# A nanobody against the KH-like domain of Der

Let's begin with the surface that the nanobody covered: a face of beta strands, bordered by a helix and the loops at both ends of the chain. It belongs to our target, the KH-like domain of the GTPase Der from Citrifermentans bemidjiense. Every structure and outcome you will hear about is a model's prediction, plausible but untested by experiment.

Here is the target: KRVTTGELNRVFTQAVDENHAPLSAGRRVKFYFATQVAVKPPSFVVFTNCPEGIHFSYERYIMNRFREAFGFNGTPLKLIFRGRD

And here is the starting nanobody: QVQLQESGGGLVQPGGSLRLSCAASGRLFSNAAMSWFRQAPGKEREFVAVALSSDGSTFYADSVQGRFTVSRDDAKNTVYLQMNSLKPEDTAVYYCAIFDIPSVDNIRDYWGQGTQVTVSA

Backbone model:
Amino acid sequence: KRVTTGELNRVFTQAVDENHAPLSAGRRVKFYFATQVAVKPPSFVVFTNCPEGIHFSYERYIMNRFREAFGFNGTPLKLIFRGRD
Amino acid sequence: QVQLQESGGGLVQPGGSLRLSCAASGRLFSNAAMSWFRQAPGKEREFVAVALSSDGSTFYADSVQGRFTVSRDDAKNTVYLQMNSLKPEDTAVYYCAIFDIPSVDNIRDYWGQGTQVTVSA
Repeated sequence: KRVTTGELNRVFTQAVDENHAPLSAGRRVKFYFATQVAVKPPSFVVFTNCPEGIHFSYERYIMNRFREAFGFNGTPLKLIFRGRD
Repeated sequence: QVQLQESGGGLVQPGGSLRLSCAASGRLFSNAAMSWFRQAPGKEREFVAVALSSDGSTFYADSVQGRFTVSRDDAKNTVYLQMNSLKPEDTAVYYCAIFDIPSVDNIRDYWGQGTQVTVSA
């Protein structure tokens, strides 16, 4: 299953607004946008200013929000955070 | 290697329009997100807009939704940003960024040098 960028980013933005990521080394984590890059398994890239500062519990929070919104219950997902080199 | 060249910036009055272009050279991108970011003095760089290659989907930051339009021409390896109803708050250096995603394990980002947009009376 492939979701549109509009749907993905609305869900993602809402998830972040409802539960902000913790600070990483005193910096606010900012998320730019998300995109789906594969379907088997559904795989998503989230671009951020601080890809190595995302705690695994926050990653799980976002993955659960995607499962709920898009009907991926019981499906392995990949979630990848990338940023500026 | 890969080079991104922005153009189209300048000085404009509030309410005016500008169109930015960013041409990429050095390689063709098989699956890329072509995007715009901006940075105002004293602020962190922020996302503006992105155009995806797969189905032409776009996404915009809330602050520009309805005023800016991102588009792309894959044959020319070029992304555009049409900026309408410009406000002083839009004053920033605008950066083109291309996120090349040939696979989930091989994601690369390329950034341009930026073009200045100034909106003032």

Numbering runs sequentially along each chain, without any antibody scheme. Every replacement was in the binder, and each round was built on and compared with the best design so far, the current lead.

## Round 1: V104Y

Given V104Y, predicted binding dropped. The valine, in CDR3, had rested against the target's V37 and I80, and the tyrosine variant could not be placed reliably. Perhaps the ring was too bulky for that hydrophobic spot. The starting design remained the lead.

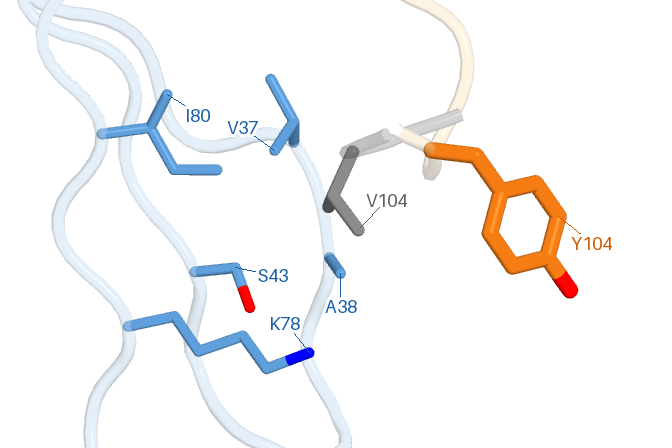
V104Y, laid onto the earlier design's pose near target V37 and I80, with the old side chain gray, the new one orange and target residues blue. Only one of the repeated predictions is pictured each time, with dashes for its possible hydrogen bonds; a bond that most other predictions lack is treated as absent in the text.

## Round 2: L52F

The L52F variant was predicted to bind more strongly than the current lead. In CDR2, leucine had touched the target's T5 and T35. Phenylalanine kept both and also reached target F33, so wider nonpolar contact probably helped. This became the lead.

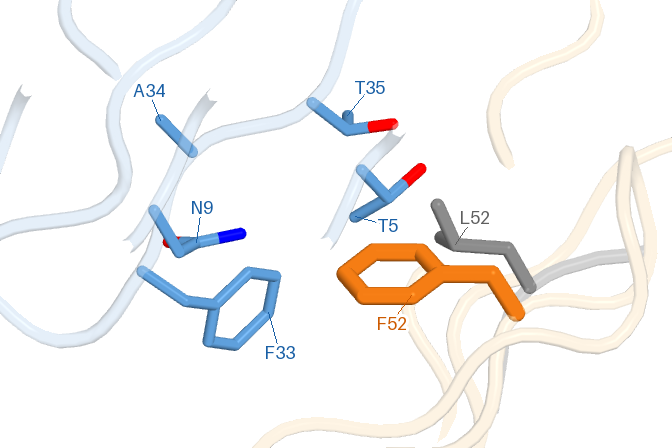
L52F beside target T5, F33 and T35.

## Round 3: S54E

Introduced into the current lead, S54E left predicted binding about the same. This CDR2 serine had no lasting contact, whereas glutamate formed a salt bridge with the target's R2. Exposed charge pairs often gain little over their interactions with water, which may explain the result. Serine stayed.

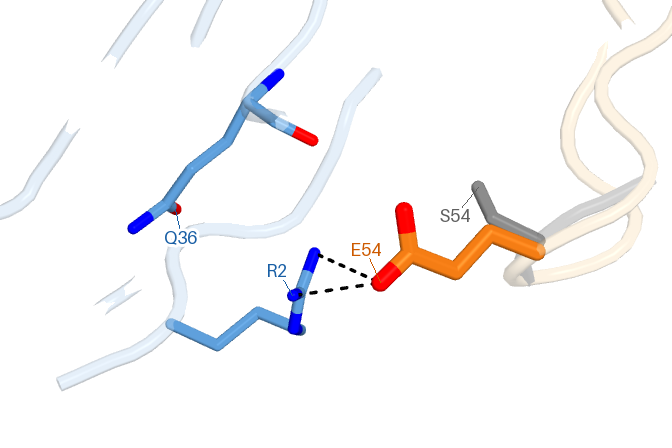
S54E with target R2 and Q36.

## Round 4: V50P

With V50P, the modelled interaction was severely undermined. Valine, at the base of CDR2, had leaned on target F33, and the variant had no dependable pose. Proline lacks a backbone amide hydrogen and may have distorted the strand. It was discarded.

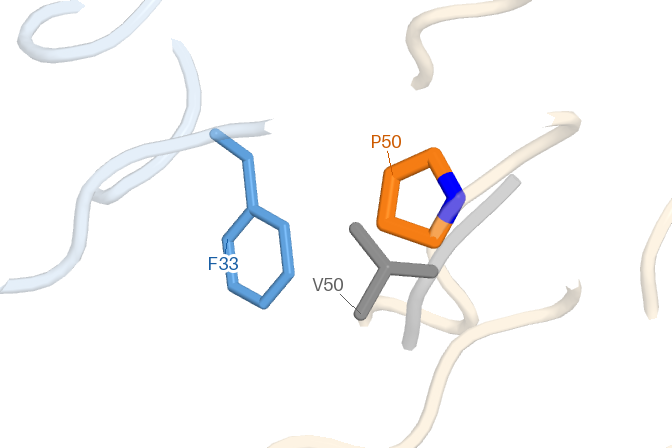
V50P next to target F33.

## Round 5: F52L and S57G

When F52L and S57G were modelled together, the complex was destabilized, and its arrangement became uncertain. The pair removed the ring that met target T5, F33 and T35, along with a CDR2 serine that grazed T5. Undoing round 2 probably contributed, but glycine's share is unknown. Neither was kept.

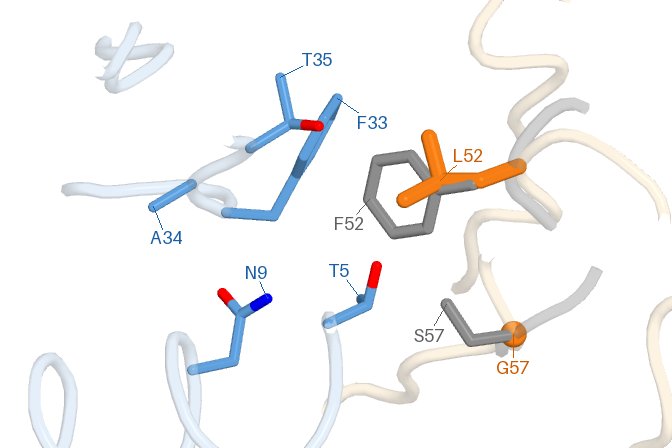
F52L and S57G near target T5, F33 and T35.

## Round 6: F99Y

Next the binder was altered by F99Y, and its predicted grip tightened. Both rings at this CDR3 position lay against the target's aromatic pair, F33 and F47. Tyrosine adds a hydroxyl, but the unchanged contacts don't explain the gain. It joined the lead.

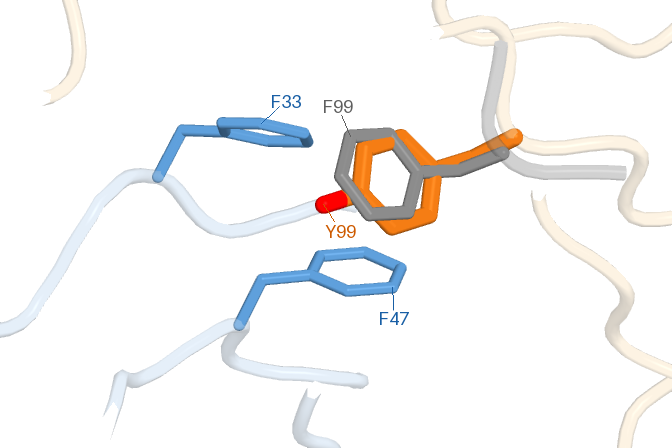
F99Y with target F33 and F47.

## Round 7: F52K and D55S

Given F52K and D55S, expected binding stayed about level. Lysine traded the ring's nonpolar contacts for a hydrogen bond to target T35. In the same loop, serine lost the aspartate's hydrogen bonds to target T5, but the binder's S57 took up that role. Such compensation may explain the tie. The lead stood.

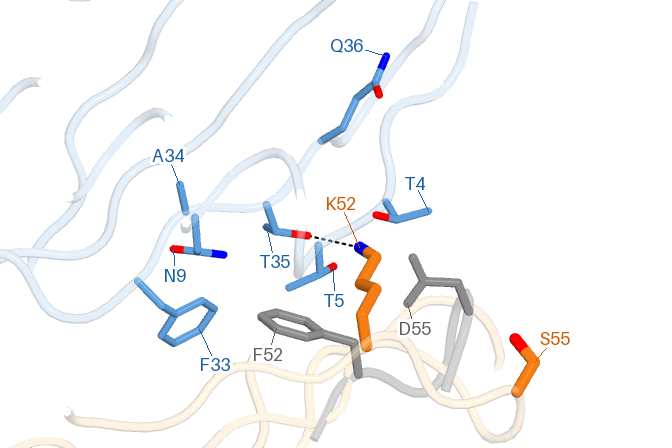
F52K and D55S among target T4, T5, F33 and T35.

## Round 8: I107E

The I107E variant bound more weakly than the current lead in the prediction. This CDR3 isoleucine had nestled against target V45, F47 and R82, with a backbone hydrogen bond to R82. Glutamate offered a salt bridge to R82 instead, and the binder's Y99 lost touch with target F33. Despite some new contacts nearby, charge seemed a poor exchange for covering a hydrophobic patch. Isoleucine stayed.

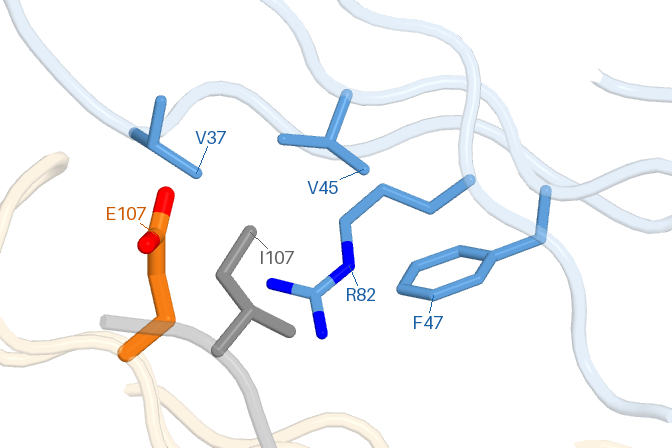
I107E with target V45, F47 and R82.

## Round 9: V50I

Built into the current lead, V50I loosened predicted binding. Isoleucine still touched target F33, but the binder's A33 no longer did. Even one extra carbon may have shifted the fit. Together with the proline result, this suggested a position sensitive to shape, and valine was retained.

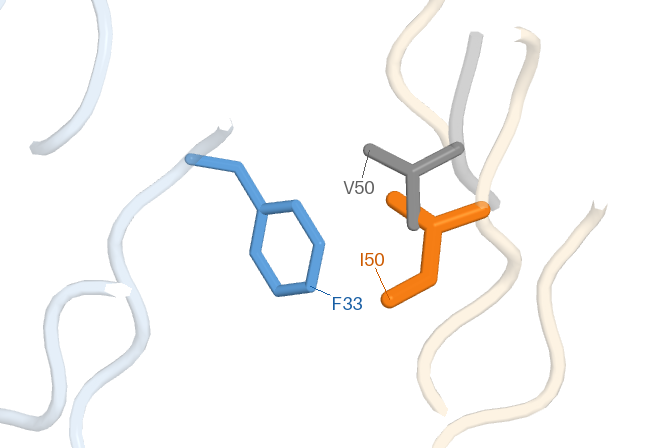
V50I beside target F33.

## Round 10: D55E and Y99W

With D55E and Y99W, the computed interaction was essentially undisturbed. The longer glutamate lost the hydrogen bonds to target T5, while tryptophan kept target F33 and F47 and reached G83. Salt bridges also appeared from binder D105 to target K78 and from binder D109 to target R84. Gains and losses may have cancelled, and neither replacement was adopted.

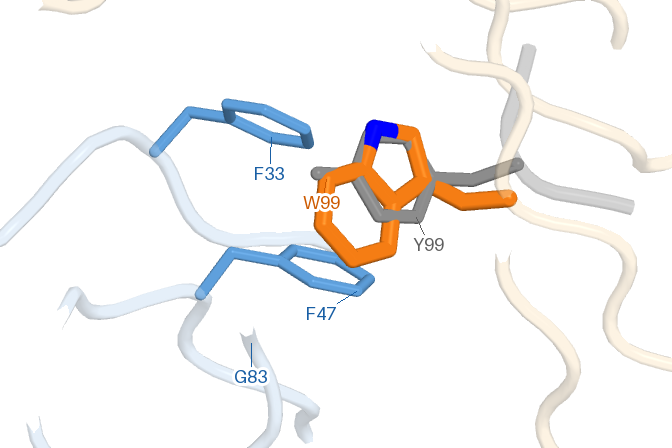
Y99W with target F33, F47 and G83.

## Round 11: S57A

When S57A was modelled, the stability of the complex hardly changed. Serine had only brushed target T5 and G6, and alanine settled against T5. In this design, a small side chain apparently sufficed without the hydroxyl. The lead kept its serine.

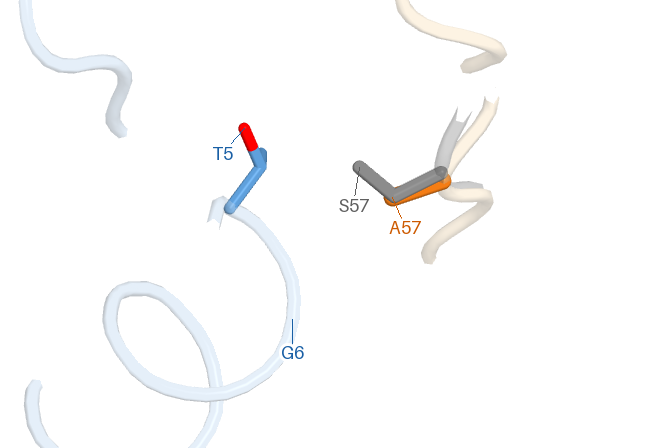
S57A near target T5 and G6.

## Round 12: F52M and I107A

The binder then received F52M and I107A, and its predicted grip loosened greatly, with no trustworthy pose. Methionine replaced the ring beside target T5, F33 and T35, and alanine removed most of the side chain covering target V45 and F47. Round 8 makes the lost isoleucine a suspect, but the effects could not be separated. Both were dropped.

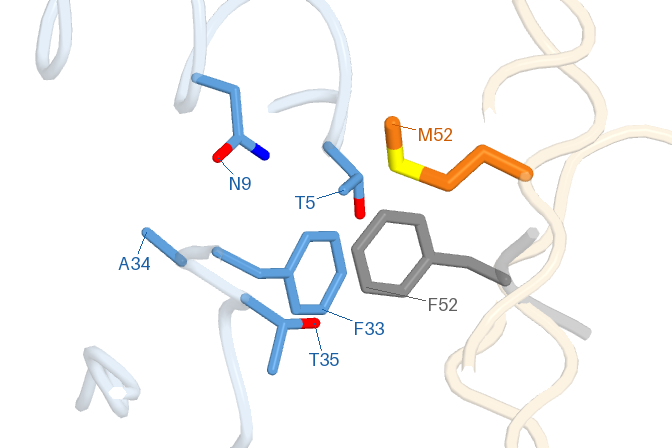
F52M near target T5, F33 and T35.

## Round 13: R108P

Given R108P, predicted binding fell steeply. The arginine had made only glancing contact with target R82, which hardly explains so large a loss. The variant's placement was uncertain, but proline may have bent CDR3 right beside binder I107 and its backbone hydrogen bond. Arginine remained.

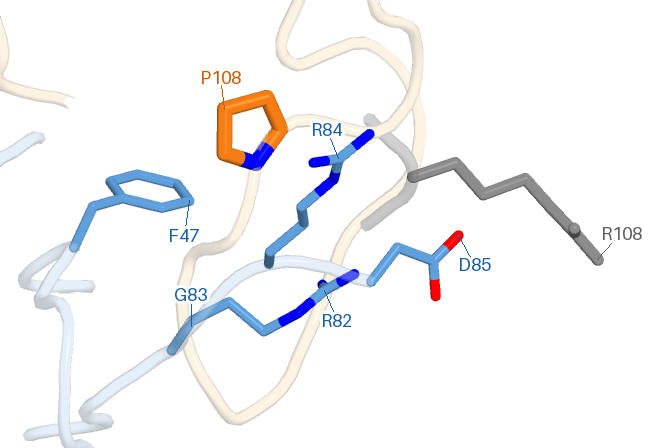
R108P, laid onto the earlier design's pose, near target R82, R84 and D85.

## Round 14: A33L and F52A

The variant carrying A33L and F52A was computed to bind more strongly than the current lead. In CDR1, alanine had touched just target F33, whereas leucine reached F33, T35 and F47. Alanine at binder position 52 kept only target T5, and binder S57 gained a hydrogen bond to that residue's backbone.

Notice that leucine now covered ground the phenylalanine had vacated. The two may have worked as a complementary swap of bulk, though neither was tested alone. Both entered the lead.

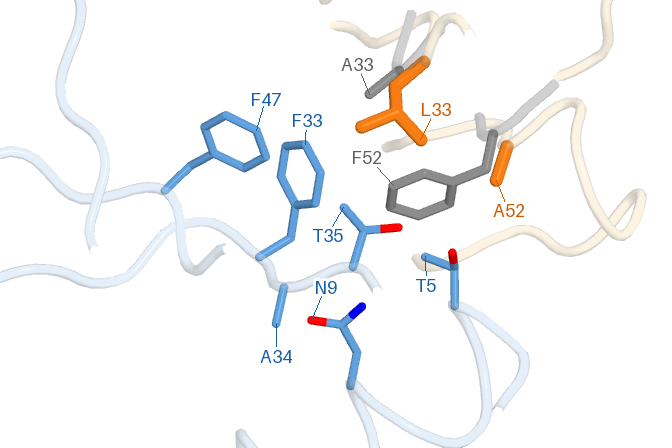
A33L and F52A with target T5, F33, T35 and F47.

## Round 15: D109S

Placed in the current lead, D109S tightened predicted binding. This CDR3 aspartate had formed a salt bridge with target R82 and a hydrogen bond to the backbone of target D85, but it also sat near D85's negative charge. Serine only skimmed that region. Meanwhile, binder F37 and Y99 closed against target R84, and Y99 hydrogen-bonded to its backbone. Less repulsion and a closer fit plausibly outweighed the lost bonds, and serine was carried forward.

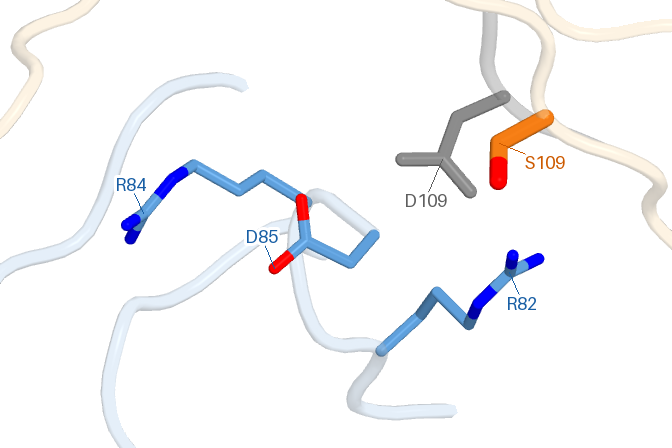
D109S with target R82, R84 and D85.

## Round 16: S57L

With S57L, the predicted interaction was badly undermined. By now the serine was hydrogen-bonding to the backbone of target T5 and G6. Leucine made only faint contact with T5, and binder D55 lost its hold on target T4 and T5. A new hydrogen bond from binder W111 to target D85 did not make up for this. Since alanine had been tolerated earlier, bulk at the start of the helix was the likely problem. Serine stayed.

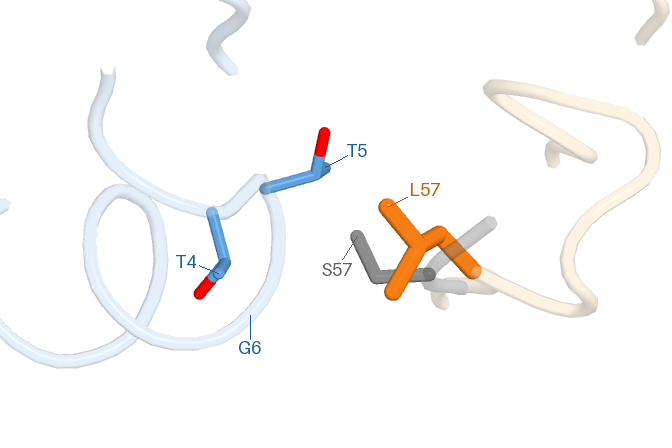
S57L near target T4, T5 and G6.

## What this target wants

The best design was the one from round 15, carrying A33L, F52A, F99Y and D109S, with alanine at 52 superseding the earlier L52F. It was predicted to bind far better than the starting nanobody, with a confidently modelled interface.

Here is its sequence: QVQLQESGGGLVQPGGSLRLSCAASGRLFSNALMSWFRQAPGKEREFVAVAASSDGSTFYADSVQGRFTVSRDDAKNTVYLQMNSLKPEDTAVYYCAIYDIPSVDNIRSYWGQGTQVTVSA

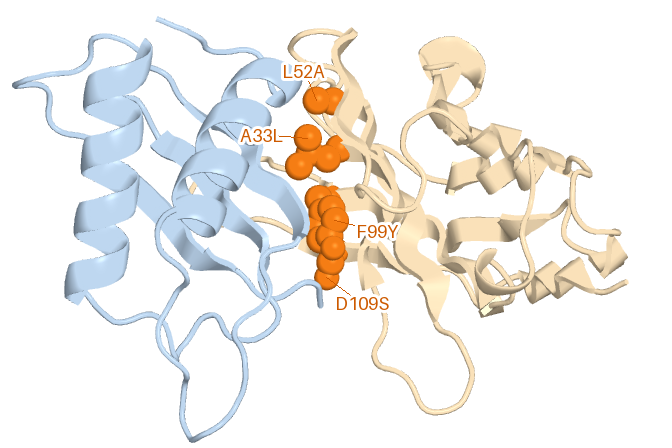
The final complex, with the target pale blue, the binder pale orange and the side chains that differ from the start as orange spheres.

So what did the predictions favor? At the center, they favored well-fitted nonpolar cover for the target's Y32, F33 and F47. The binder supplied it through L33, V50 and the aromatic F37, F47, F59 and Y99, with I107 over neighboring target V45 and V104 on target V37. Binder positions 33 and 52 were best considered together, with leucine and alanine the preferred pair.

Around the edges, the favored design set short polar side chains, D55 and S57, against the start of the target's helix. Binder D105 paired with target K78, binder Y99 and W111 lay against target R84, and a small neutral residue at 109 faced the target's end.

The predictions argued against proline at binder positions 50 and 108, extra bulk at 50, 57 and 104, and negative charge at 107 and 109. A new salt bridge was never enough alone, and shape appeared to matter more.